Side-chain edits in an antibody Fv against a DUF4440 protein

The target was a DUF4440 domain-containing protein from Deinococcus: MPDLDALLALDDRWNAAYHHGDPTALEGVLAADWLGFLPDGRSISRADLITHFPVDPAPTLMIERHAARIHGDTAVTRLTLYEGPNRIQSVLRVYAHADGHWQAISAQVVP

The starting Fv, with heavy (HC) and light (LC) chains each numbered sequentially: VH: QVQLVQSGAEVKKPGASVKVSCKAFGYLFMLYKIHWVRQAPGQGLEWVGWIEIYDGDTNYAQKFQGRVTMTRDTSISTAYMELSRLRSDDTAVYYCARSHVFQSQLDIWGQGTMVTVSS VL: DIQMTQSPSSVSASVGDRVTIACRASESVDNKVNWYQQRPGKAPQLLIYAADLLYSGVPSRFSGSGSGTDFTLTINSLQPEDFATYYCQQYYNIPFTFGGGTKLEIK

Predicted structure:
């Protein structure tokens, strides 16, 4: 059964990857066919995200989760990322539950 | 190889405008910010502003507000800085430099573009 | 604007020396300080970020320390390629101001 604690742990593992500069953490978070979407309509692949992941630690990055919703085997989280007082990015992350676990299947960078 | 390549030197008269380009190679341009930093001859570094590549949002130092415009063209991985109403004290080398959108350290710099403003 | 004051403005040293460069912010910037090296005629290069984190590929003889208002760049066992100008920069608030620079010269 999909549960909220497992979802939030995975979402937090994604966030911790940025804090530690550790793209290997994403290999257990992202589905093999994960696809992200940018505000201008372009997409980036799982491989693009991992290859270009910032490997220098970002300990001052603040990440605020506004919402987490589960509906059946689908879930979304909505977050805003800050560097100091500066908003960097708002993102919607999409998860699917299959084979007894959650995986991220997509994300949308939002305005 | 990751690099930023800037347009060539410019000589301008006071009151004119200049537009400097900065083309990115070897990385996903859209995951970064481009900052502009200038250095007057024999002087230190001065931050001008940044542009977030994926959405085009800008932040400028107040000193340049109203005279500077930063843009980008993601189809050719190029950022631009335009400075208008030039005066002699705008004479400087103008650098572009990148930071990841989640960070603010400037890890890759362009070679610089000399802009000379003289009557 | 937050002012960054570097000292000294220049220092003469020999290969093998230990050199310390100071940077003071006019108000607290937490740990949000970068250090850059600029060789004559070249663009700056990142050395240190977040006050004390070494950028990838930078030799371990470089180190940074400090928090709040007082920051230090230290170069242990100076090498010939280290003769350059060094800048601190705060990134706590825009504009992201730089220090005035410290020129490190061969004695």
């Amino acid at each position: 059964m999909p549960d909220l604690d497992a979802l939030l742990a995975l979402d937090d593992r994604w966030n911790a990857a940025y804090h530690h500069g550790d793209p290997t953490a994403l290999e257990g978070v992202l589905a093999a066919d994960w696809l992200g979407f940018l505000p201008d309509g372009r997409s980036i692949s799982r491989a693009d995200l991992i290859t270009h992941f910032p490997v220098d630690p970002a300990p001052t990055l603040m990440i605020e989760r506004h919402a987490a919703r589960i509906h059946g085997d689908t879930a979304v989280t909505r977050l805003t990322l800050y560097e100091g007082p500066n908003r960097i990015q708002s993102v919607l992350r999409v998860y699917a539950h299959a084979d007894g676990h959650w995986q991220a299947i997509s994300a949308q960078v939002v305005p | 190889q990751v690099q930023l390549v800037q347009s060539g030197a410019e000589v301008k008269k006071p009151g004119a405008s200049v537009k400097v380009s900065c083309k990115a190679f070897g990385y996903l341009f859209m995951l970064y910010k481009i900052h502009w930093v200038r250095q007057a001859p024999g002087q230190g570094l001065e931050w001008v502003g940044w542009i977030e590549i994926y959405d085009g949002d800008t932040n400028y130092a107040q000193k340049f507000q109203g005279r500077v415009t930063m843009t980008r063209d993601t189809s050719i991985s190029t950022a631009y800085m335009e400075l208008s109403r030039l005066r002699s004290d705008d004479t400087a080398v103008y650098y572009c430099a990148r930071s990841h959108v989640f960070q603010s350290q400037l890890d890759i710099w362009g070679q610089g573009t000399m802009v000379t403003v003289s009557s | 604007d937050i002012q960054m004051t570097q000292s000294p403005s220049s220092v003469s040293a020999s290969v093998g020396d230990r050199v310390t460069i100071a940077c003071r912010a006019s108000e607290s910037v937490d740990n949000k300080v970068n250090w850059y090296q600029q060789r004559p005629g070249k663009a700056p290069q990142l050395l240190i970020y977040a006050a004390d984190l070494l950028y990838s590929g930078v030799p371990s003889r470089f180190s940074g320390s400090g928090s709040g208002t007082d920051f230090t760049l230290t170069i242990n066992s100076l090498q010939p390629e280290d003769f350059a100008t060094y800048y601190c920069q705060q990134y706590y608030n825009i504009p992201f101001t730089f220090g005035g620079g410290t020129k490190l010269e061969i004695k």

Every structure and binding outcome described here was predicted by computation, and none was measured.

1. The first trial put valine in place of LC Tyr92, a CDR-L3 residue that only grazed the target's Pro85. The calculation had no real preference, so the starting design remained the parent, the design on which the next edit was made. Valine held no steady contact, and the backbone hydrogen bond from HC Leu28 to target His52 disappeared. At this stage the ring apparently contributed little.

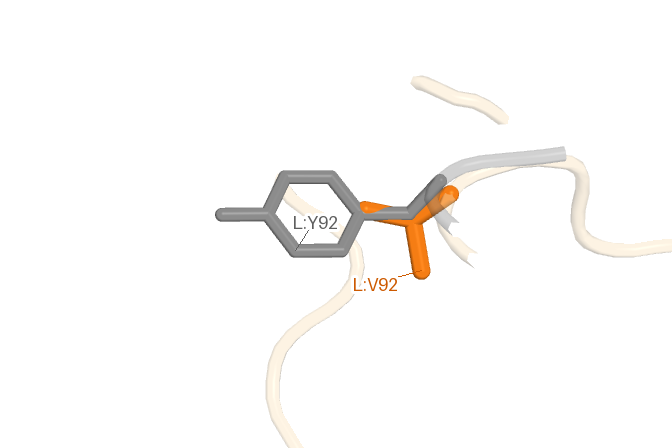
Valine in place of LC Tyr92, with no target residue near enough to draw; close-ups show old side chains in gray, new ones in orange and target residues in blue. Dashes in these pictures mark polar contacts in a single prediction; the text counts only contacts that most of the models share.

2. Next came leucine in place of HC Met30, which lay in CDR-H1 against the target's Leu38 and Arg42. Predicted binding was about the same, and the parent stayed. Leucine kept those contacts, suggesting that either hydrophobic side chain could cover this patch. Elsewhere, HC Tyr54 moved its hydrogen bond from the backbone of target Ile88 to Gln89.

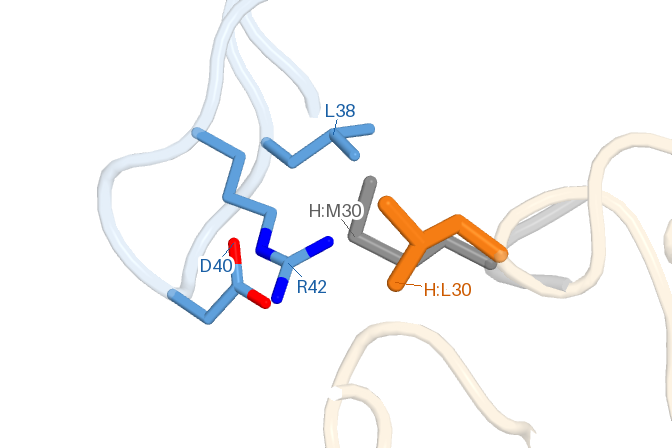
Leucine in place of HC Met30, with target Leu38, Asp40 and Arg42.

3. This trial combined tyrosine in place of HC Val101, in CDR-H3, with valine in place of LC Asn93, in CDR-L3. The old valine had brushed target Ile88 and Gln89, and the asparagine target Pro85. The pair was neither favored nor disfavored, and was dropped. The tyrosine hydrogen-bonded to target Tyr18 and lay against Gln89, while the new valine skimmed target Pro85 and Asn86. LC Lys32 gained a hydrogen bond to target Thr60, but HC Leu28 lost its bond to target His52, so gains and losses may have cancelled.

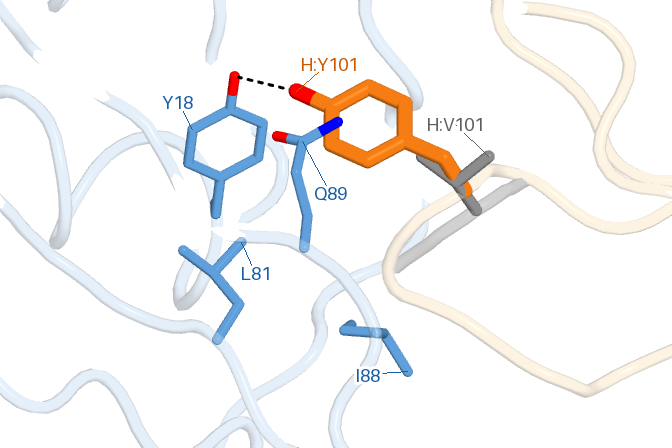
Tyrosine in place of HC Val101, with target Tyr18, Leu81, Ile88 and Gln89.

4. Asparagine was tried in place of HC Leu28, a CDR-H1 residue that rested on target Asp48 and His52 and bonded to the latter through its backbone. The variant was expected to be a weaker binder and was set aside. It could not be placed reliably on the target, so one can only infer that leucine's fit against this helix mattered.

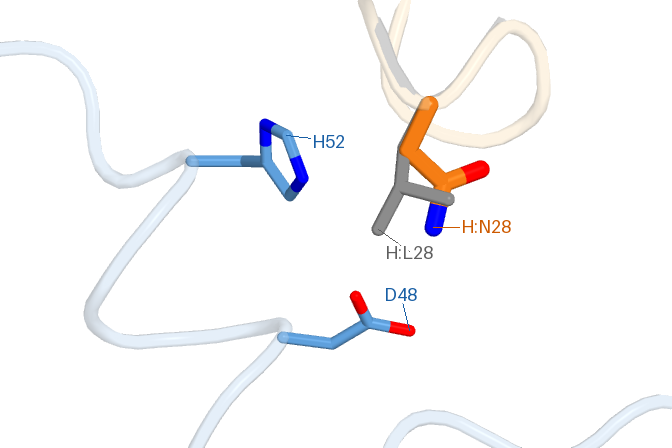
Asparagine in place of HC Leu28, with target Asp48 and His52.

5. One position earlier, glutamine went in place of HC Tyr27, which had only a glancing contact with target His52. The calculation rated the two designs about equally, and the parent stood. Glutamine found no lasting partner. The backbone bond from HC Leu28 to target His52 vanished again, suggesting that neither it nor this ring was essential.

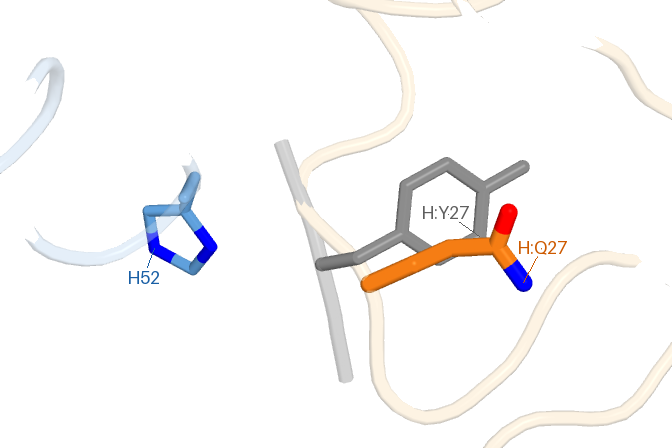
Glutamine in place of HC Tyr27, with target His52.

6. In the framework, phenylalanine was put in place of LC Tyr49, which lay against target Asp56. The edit was favored by the calculation and gave a new parent. The ring still met Asp56 without its hydroxyl, and HC Leu28 lost its backbone bond to target His52. These contacts did not explain the gain.

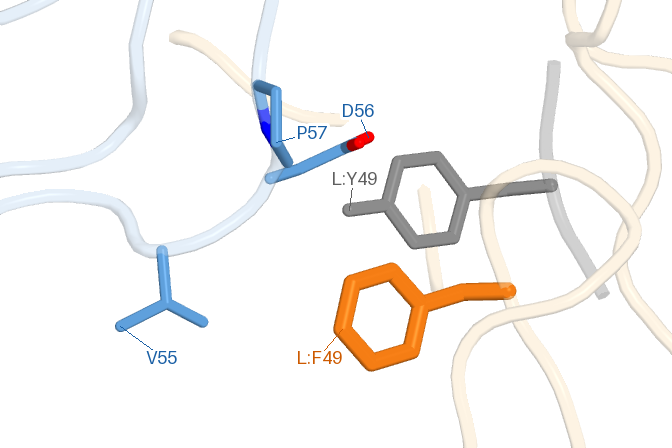
Phenylalanine in place of LC Tyr49, with target Val55, Asp56 and Pro57.

7. Valine went in place of HC Phe102, whose ring reached from CDR-H3 to target Tyr18, Pro54, Leu81, Ile88 and Gln89. This design was expected to be a stronger binder and became the parent. Valine kept the contacts with Tyr18, Leu81 and Gln89. LC Asn31 and LC Lys32 gained hydrogen bonds to target Thr60, although HC Tyr54 lost its bond to the backbone of target Ile88. A smaller hydrophobic side chain may have let the LC settle closer.

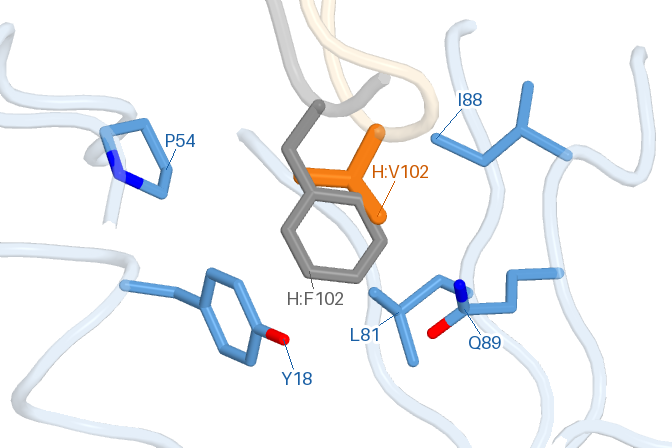
Valine in place of HC Phe102, with target Tyr18, Pro54, Leu81, Ile88 and Gln89.

8. Beside it, histidine was tried in place of HC Val101, which lightly touched target Ile88 and Gln89. The calculation strongly disfavored it, and valine stayed. No dependable model of the complex emerged to show why. Size alone seemed an incomplete explanation, since tyrosine had been tolerated here, though in a different parent and alongside another edit.

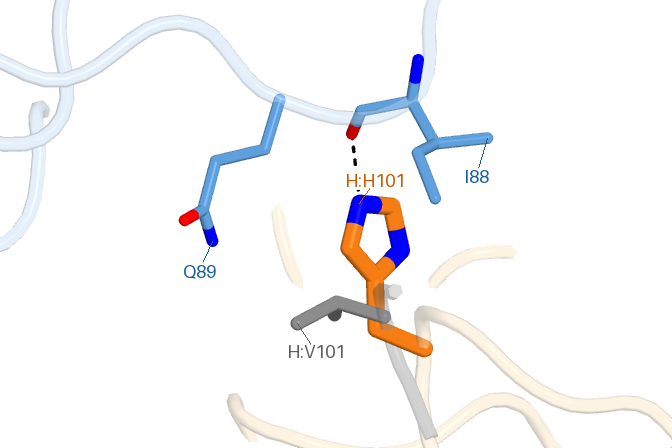
Histidine in place of HC Val101, with target Ile88 and Gln89.

9. The next edit was phenylalanine in place of HC Tyr54, in CDR-H2. The tyrosine sat against target Leu38, Pro39 and Val109 and hydrogen-bonded to Gln89. The result was expected to be a much weaker binder and was discarded. Its position on the target was uncertain. Because only the hydroxyl had been removed, that group's polarity or hydrogen bonding probably mattered at the edge of this hydrophobic patch.

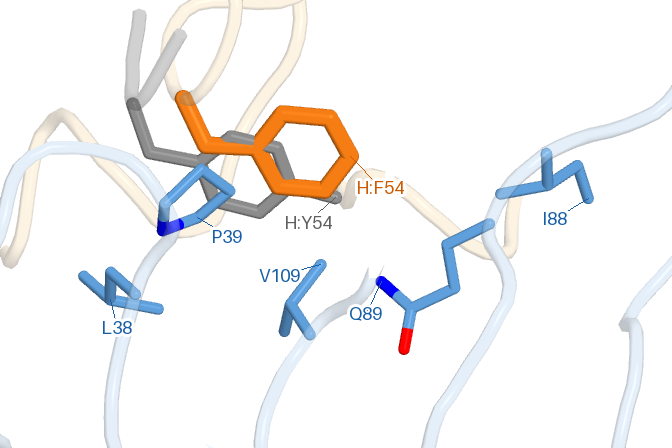
Phenylalanine in place of HC Tyr54, with target Leu38, Pro39, Gln89 and Val109.

10. Also in CDR-H2, arginine went in place of HC Glu52, which scarcely reached target Ile88. The calculation favored this charge reversal, and it was carried forward. Arginine hydrogen-bonded to the Ile88 backbone, while HC Leu31 lost its packing and HC His100 its hydrogen bond at target His52. Arginine is long and, unlike glutamate, can donate a hydrogen bond to a backbone carbonyl, which may account for the gain.

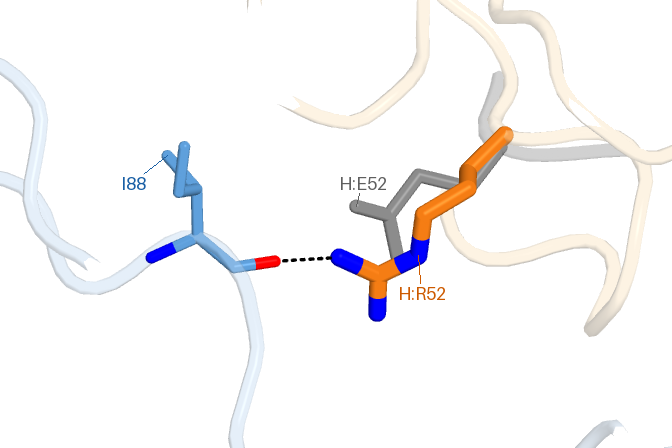
Arginine in place of HC Glu52, with target Ile88.

11. Asparagine was put in place of LC Tyr91, a CDR-L3 residue lying against target Glu83. The prediction was for a weaker binder, so tyrosine remained. Both the asparagine and HC Ser104 formed hydrogen bonds to Glu83, but LC Lys32 lost its salt bridge to that residue, and HC Gln103 left target Pro54. The new bonds apparently did not repay the lost packing and charge pairing.

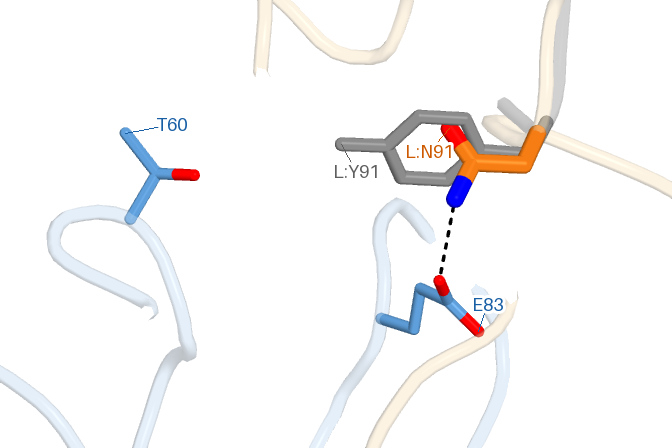
Asparagine in place of LC Tyr91, with target Thr60 and Glu83.

12. This trial paired tyrosine in place of LC Phe49 with tyrosine in place of LC Ile94, in CDR-L3. The phenylalanine had rested on target Asp56 and Pro57, while the isoleucine had no stable contact. The pair was favored by the calculation, and both edits entered the parent. The restored LC Tyr49 kept that packing and hydrogen-bonded to the Pro57 backbone, and LC Tyr94 reached target Asn86. HC Arg52 lost its bond to target Ile88, and HC Gln103 its contact with target Pro54. The added LC contacts plausibly outweighed these losses, but neither edit could be credited alone.

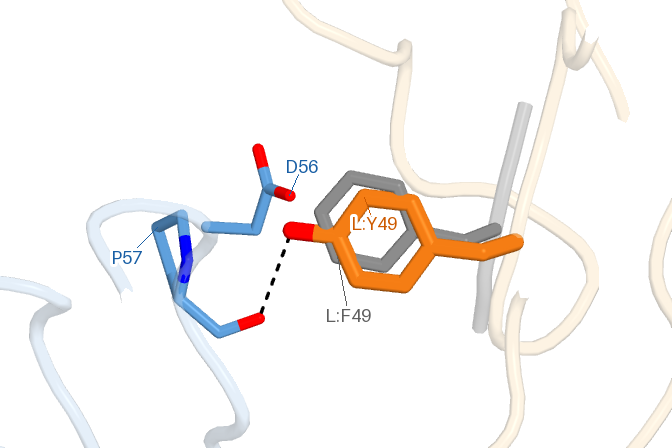
Tyrosine in place of LC Phe49, with target Asp56 and Pro57.

13. Alanine in place of LC Lys32, in CDR-L1, came together with leucine in place of LC Tyr92. The lysine had hydrogen-bonded to target Thr60 and formed a salt bridge with Glu83; the tyrosine now covered target Gly84 and Pro85, its backbone bonded to Asn86. The variant was expected to be a far weaker binder and was not kept. Alanine only grazed Thr60, while leucine retained Pro85 and the backbone bond but lost Gly84. LC Asn31 also lost its bond to target Thr60, though some contacts formed elsewhere. Losing the lysine's polar interactions was a plausible cause, but the edits were not separated in this parent.

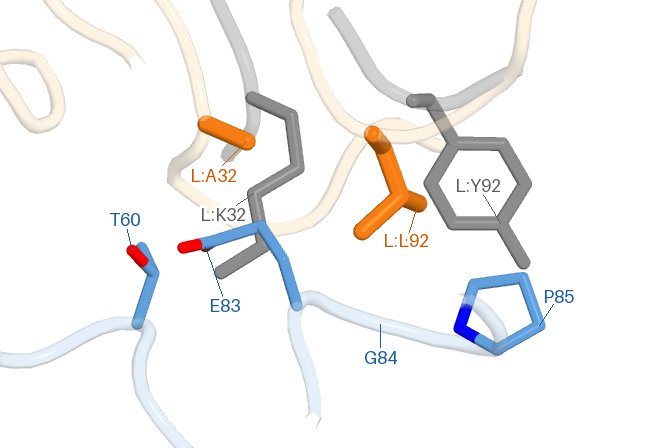
Leucine in place of LC Tyr92 and alanine in place of LC Lys32, with target Thr60, Glu83, Gly84 and Pro85.

14. In CDR-H1, glutamate went in place of HC Leu31, which loosely bordered target Leu38, Ile44 and His52. It was heavily disfavored by the calculation, leaving the parent unchanged. Glutamate lay against Ile44, and HC Arg52 regained its bond to target Ile88, but contacts with target Asp48, Thr60 and Gln89 were lost elsewhere. A charge beside hydrophobic side chains probably gave up water without finding a compensating partner.

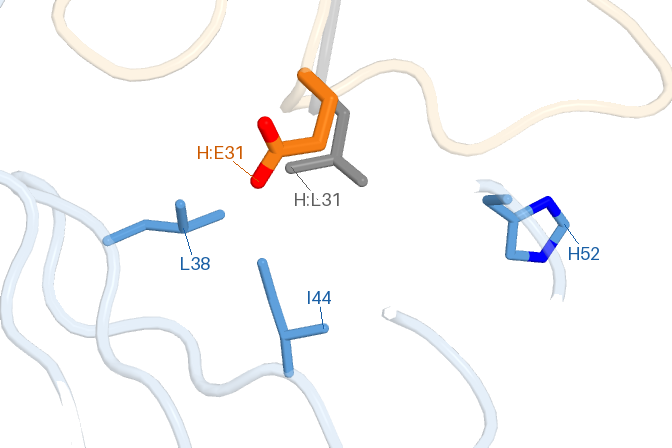
Glutamate in place of HC Leu31, with target Leu38, Ile44 and His52.

15. Leucine was tried in place of LC Tyr49, which lay on target Asp56 and Pro57 and bonded to the proline's backbone. The calculation disfavored the edit, and it was dropped. Leucine hardly reached either residue, and new contacts elsewhere with target Pro54, Thr60 and Pro85 did not compensate. Since phenylalanine had served well here, the missing ring was the likelier cause.

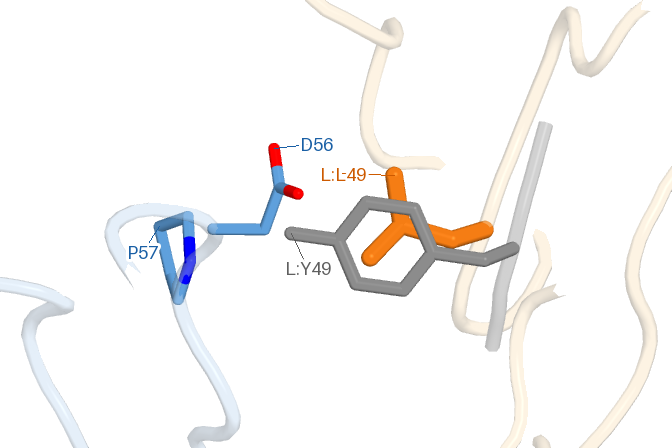
Leucine in place of LC Tyr49, with target Asp56 and Pro57.

16. Leucine in place of HC Met30 came up again, with the methionine still against target Leu38 and Arg42. The design was expected to bind about as well as the parent, which was retained. Leucine made the same contacts, again suggesting that the sulfur offered nothing special.

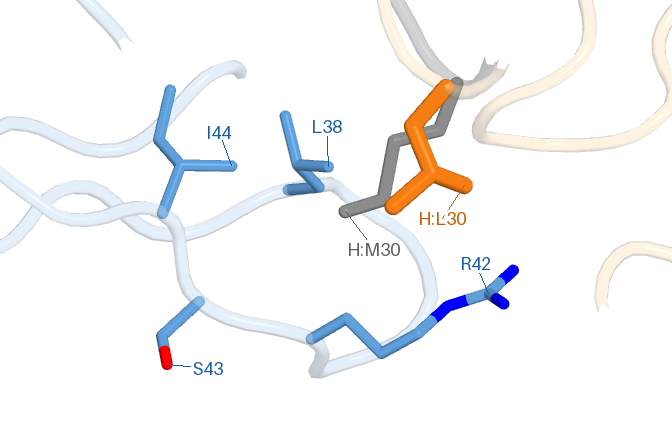
Leucine in place of HC Met30, with target Leu38, Arg42, Ser43 and Ile44.

17. Phenylalanine in place of HC Met30 was combined with tyrosine in place of HC Val102. The methionine had touched target Leu38 and Arg42, and the valine target Tyr18, Leu81 and Gln89. This was expected to be a weaker binder, and neither edit was kept. Both rings preserved those contacts, and tyrosine added target Leu61 and a hydrogen bond to Gln89. However, LC Asn31 and LC Lys32 lost their bonds to target Thr60, and HC Thr74 its packing against target Arg42. This echoed trial 7, hinting that bulk at HC position 102 held the LC away, though the phenylalanine may have contributed.

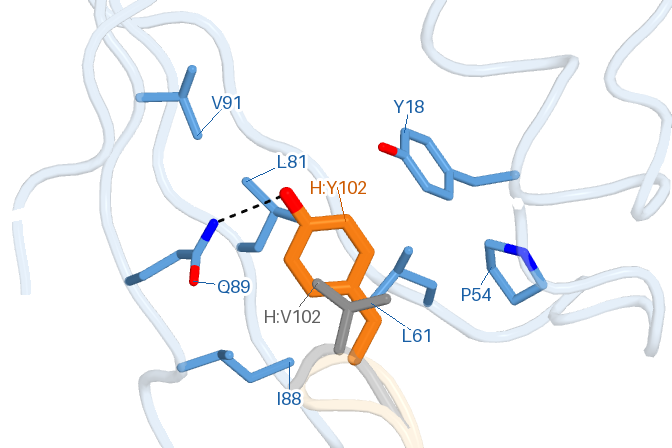
Tyrosine in place of HC Val102, with target Tyr18, Leu61, Leu81 and Gln89.

18. Isoleucine went in place of HC Leu28, which rested on target Asp48 and His52. The calculation strongly disfavored it, and leucine stayed. Isoleucine touched the same residues, so the contacts did not explain the drop. Branching nearer the backbone may have suited the loop poorly.

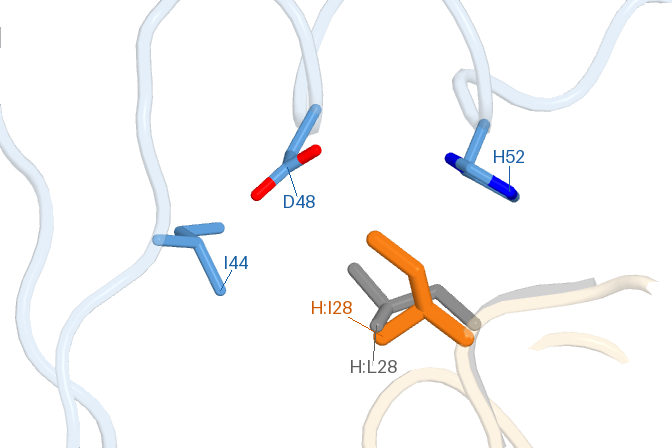
Isoleucine in place of HC Leu28, with target Ile44, Asp48 and His52.

The best design overall came from trial 12 and was expected to be a much stronger binder than the start. It carried HC Arg52, HC Val102 and LC Tyr94, with LC position 49 back at tyrosine.

Its sequence was: VH: QVQLVQSGAEVKKPGASVKVSCKAFGYLFMLYKIHWVRQAPGQGLEWVGWIRIYDGDTNYAQKFQGRVTMTRDTSISTAYMELSRLRSDDTAVYYCARSHVVQSQLDIWGQGTMVTVSS VL: DIQMTQSPSSVSASVGDRVTIACRASESVDNKVNWYQQRPGKAPQLLIYAADLLYSGVPSRFSGSGSGTDFTLTINSLQPEDFATYYCQQYYNYPFTFGGGTKLEIK

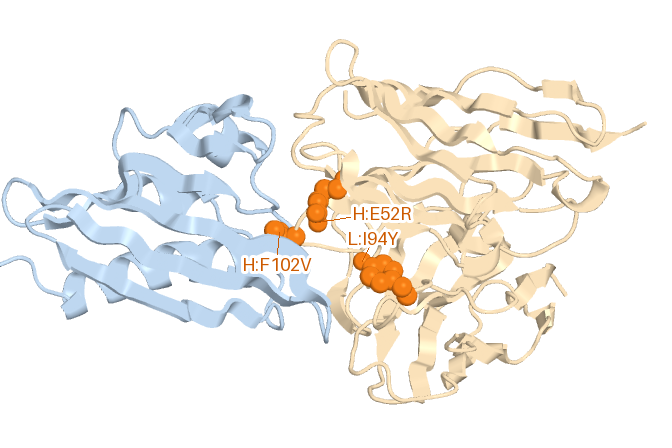
The whole final complex, with the target in pale blue, the binder in pale orange and side chains differing from the start as orange spheres.

On the HC, the predictions favored leucine specifically at 28, against target Asp48 and His52; methionine or leucine at 30, against target Leu38 and Arg42; and tyrosine at 54, over target Leu38, Pro39 and Val109. They preferred a small hydrophobic residue at 102, facing target Tyr18, Leu81 and Gln89, and arginine over glutamate at 52, although its hydrogen bond did not persist.

On the LC, they favored an aromatic ring at 49, against target Asp56 and Pro57, and tyrosine at 91, against target Glu83. Lysine at 32, bridging target Thr60 and Glu83, and tyrosines at 92 and 94, along target Gly84 to Asn86, had support only from paired edits.

The predictions argued against a negative charge at HC 31, histidine at HC 101 and removal of the HC Tyr54 hydroxyl. Extra hydrogen bonds were not favored when they came at the cost of the LC's existing contacts with target Thr60 or Glu83.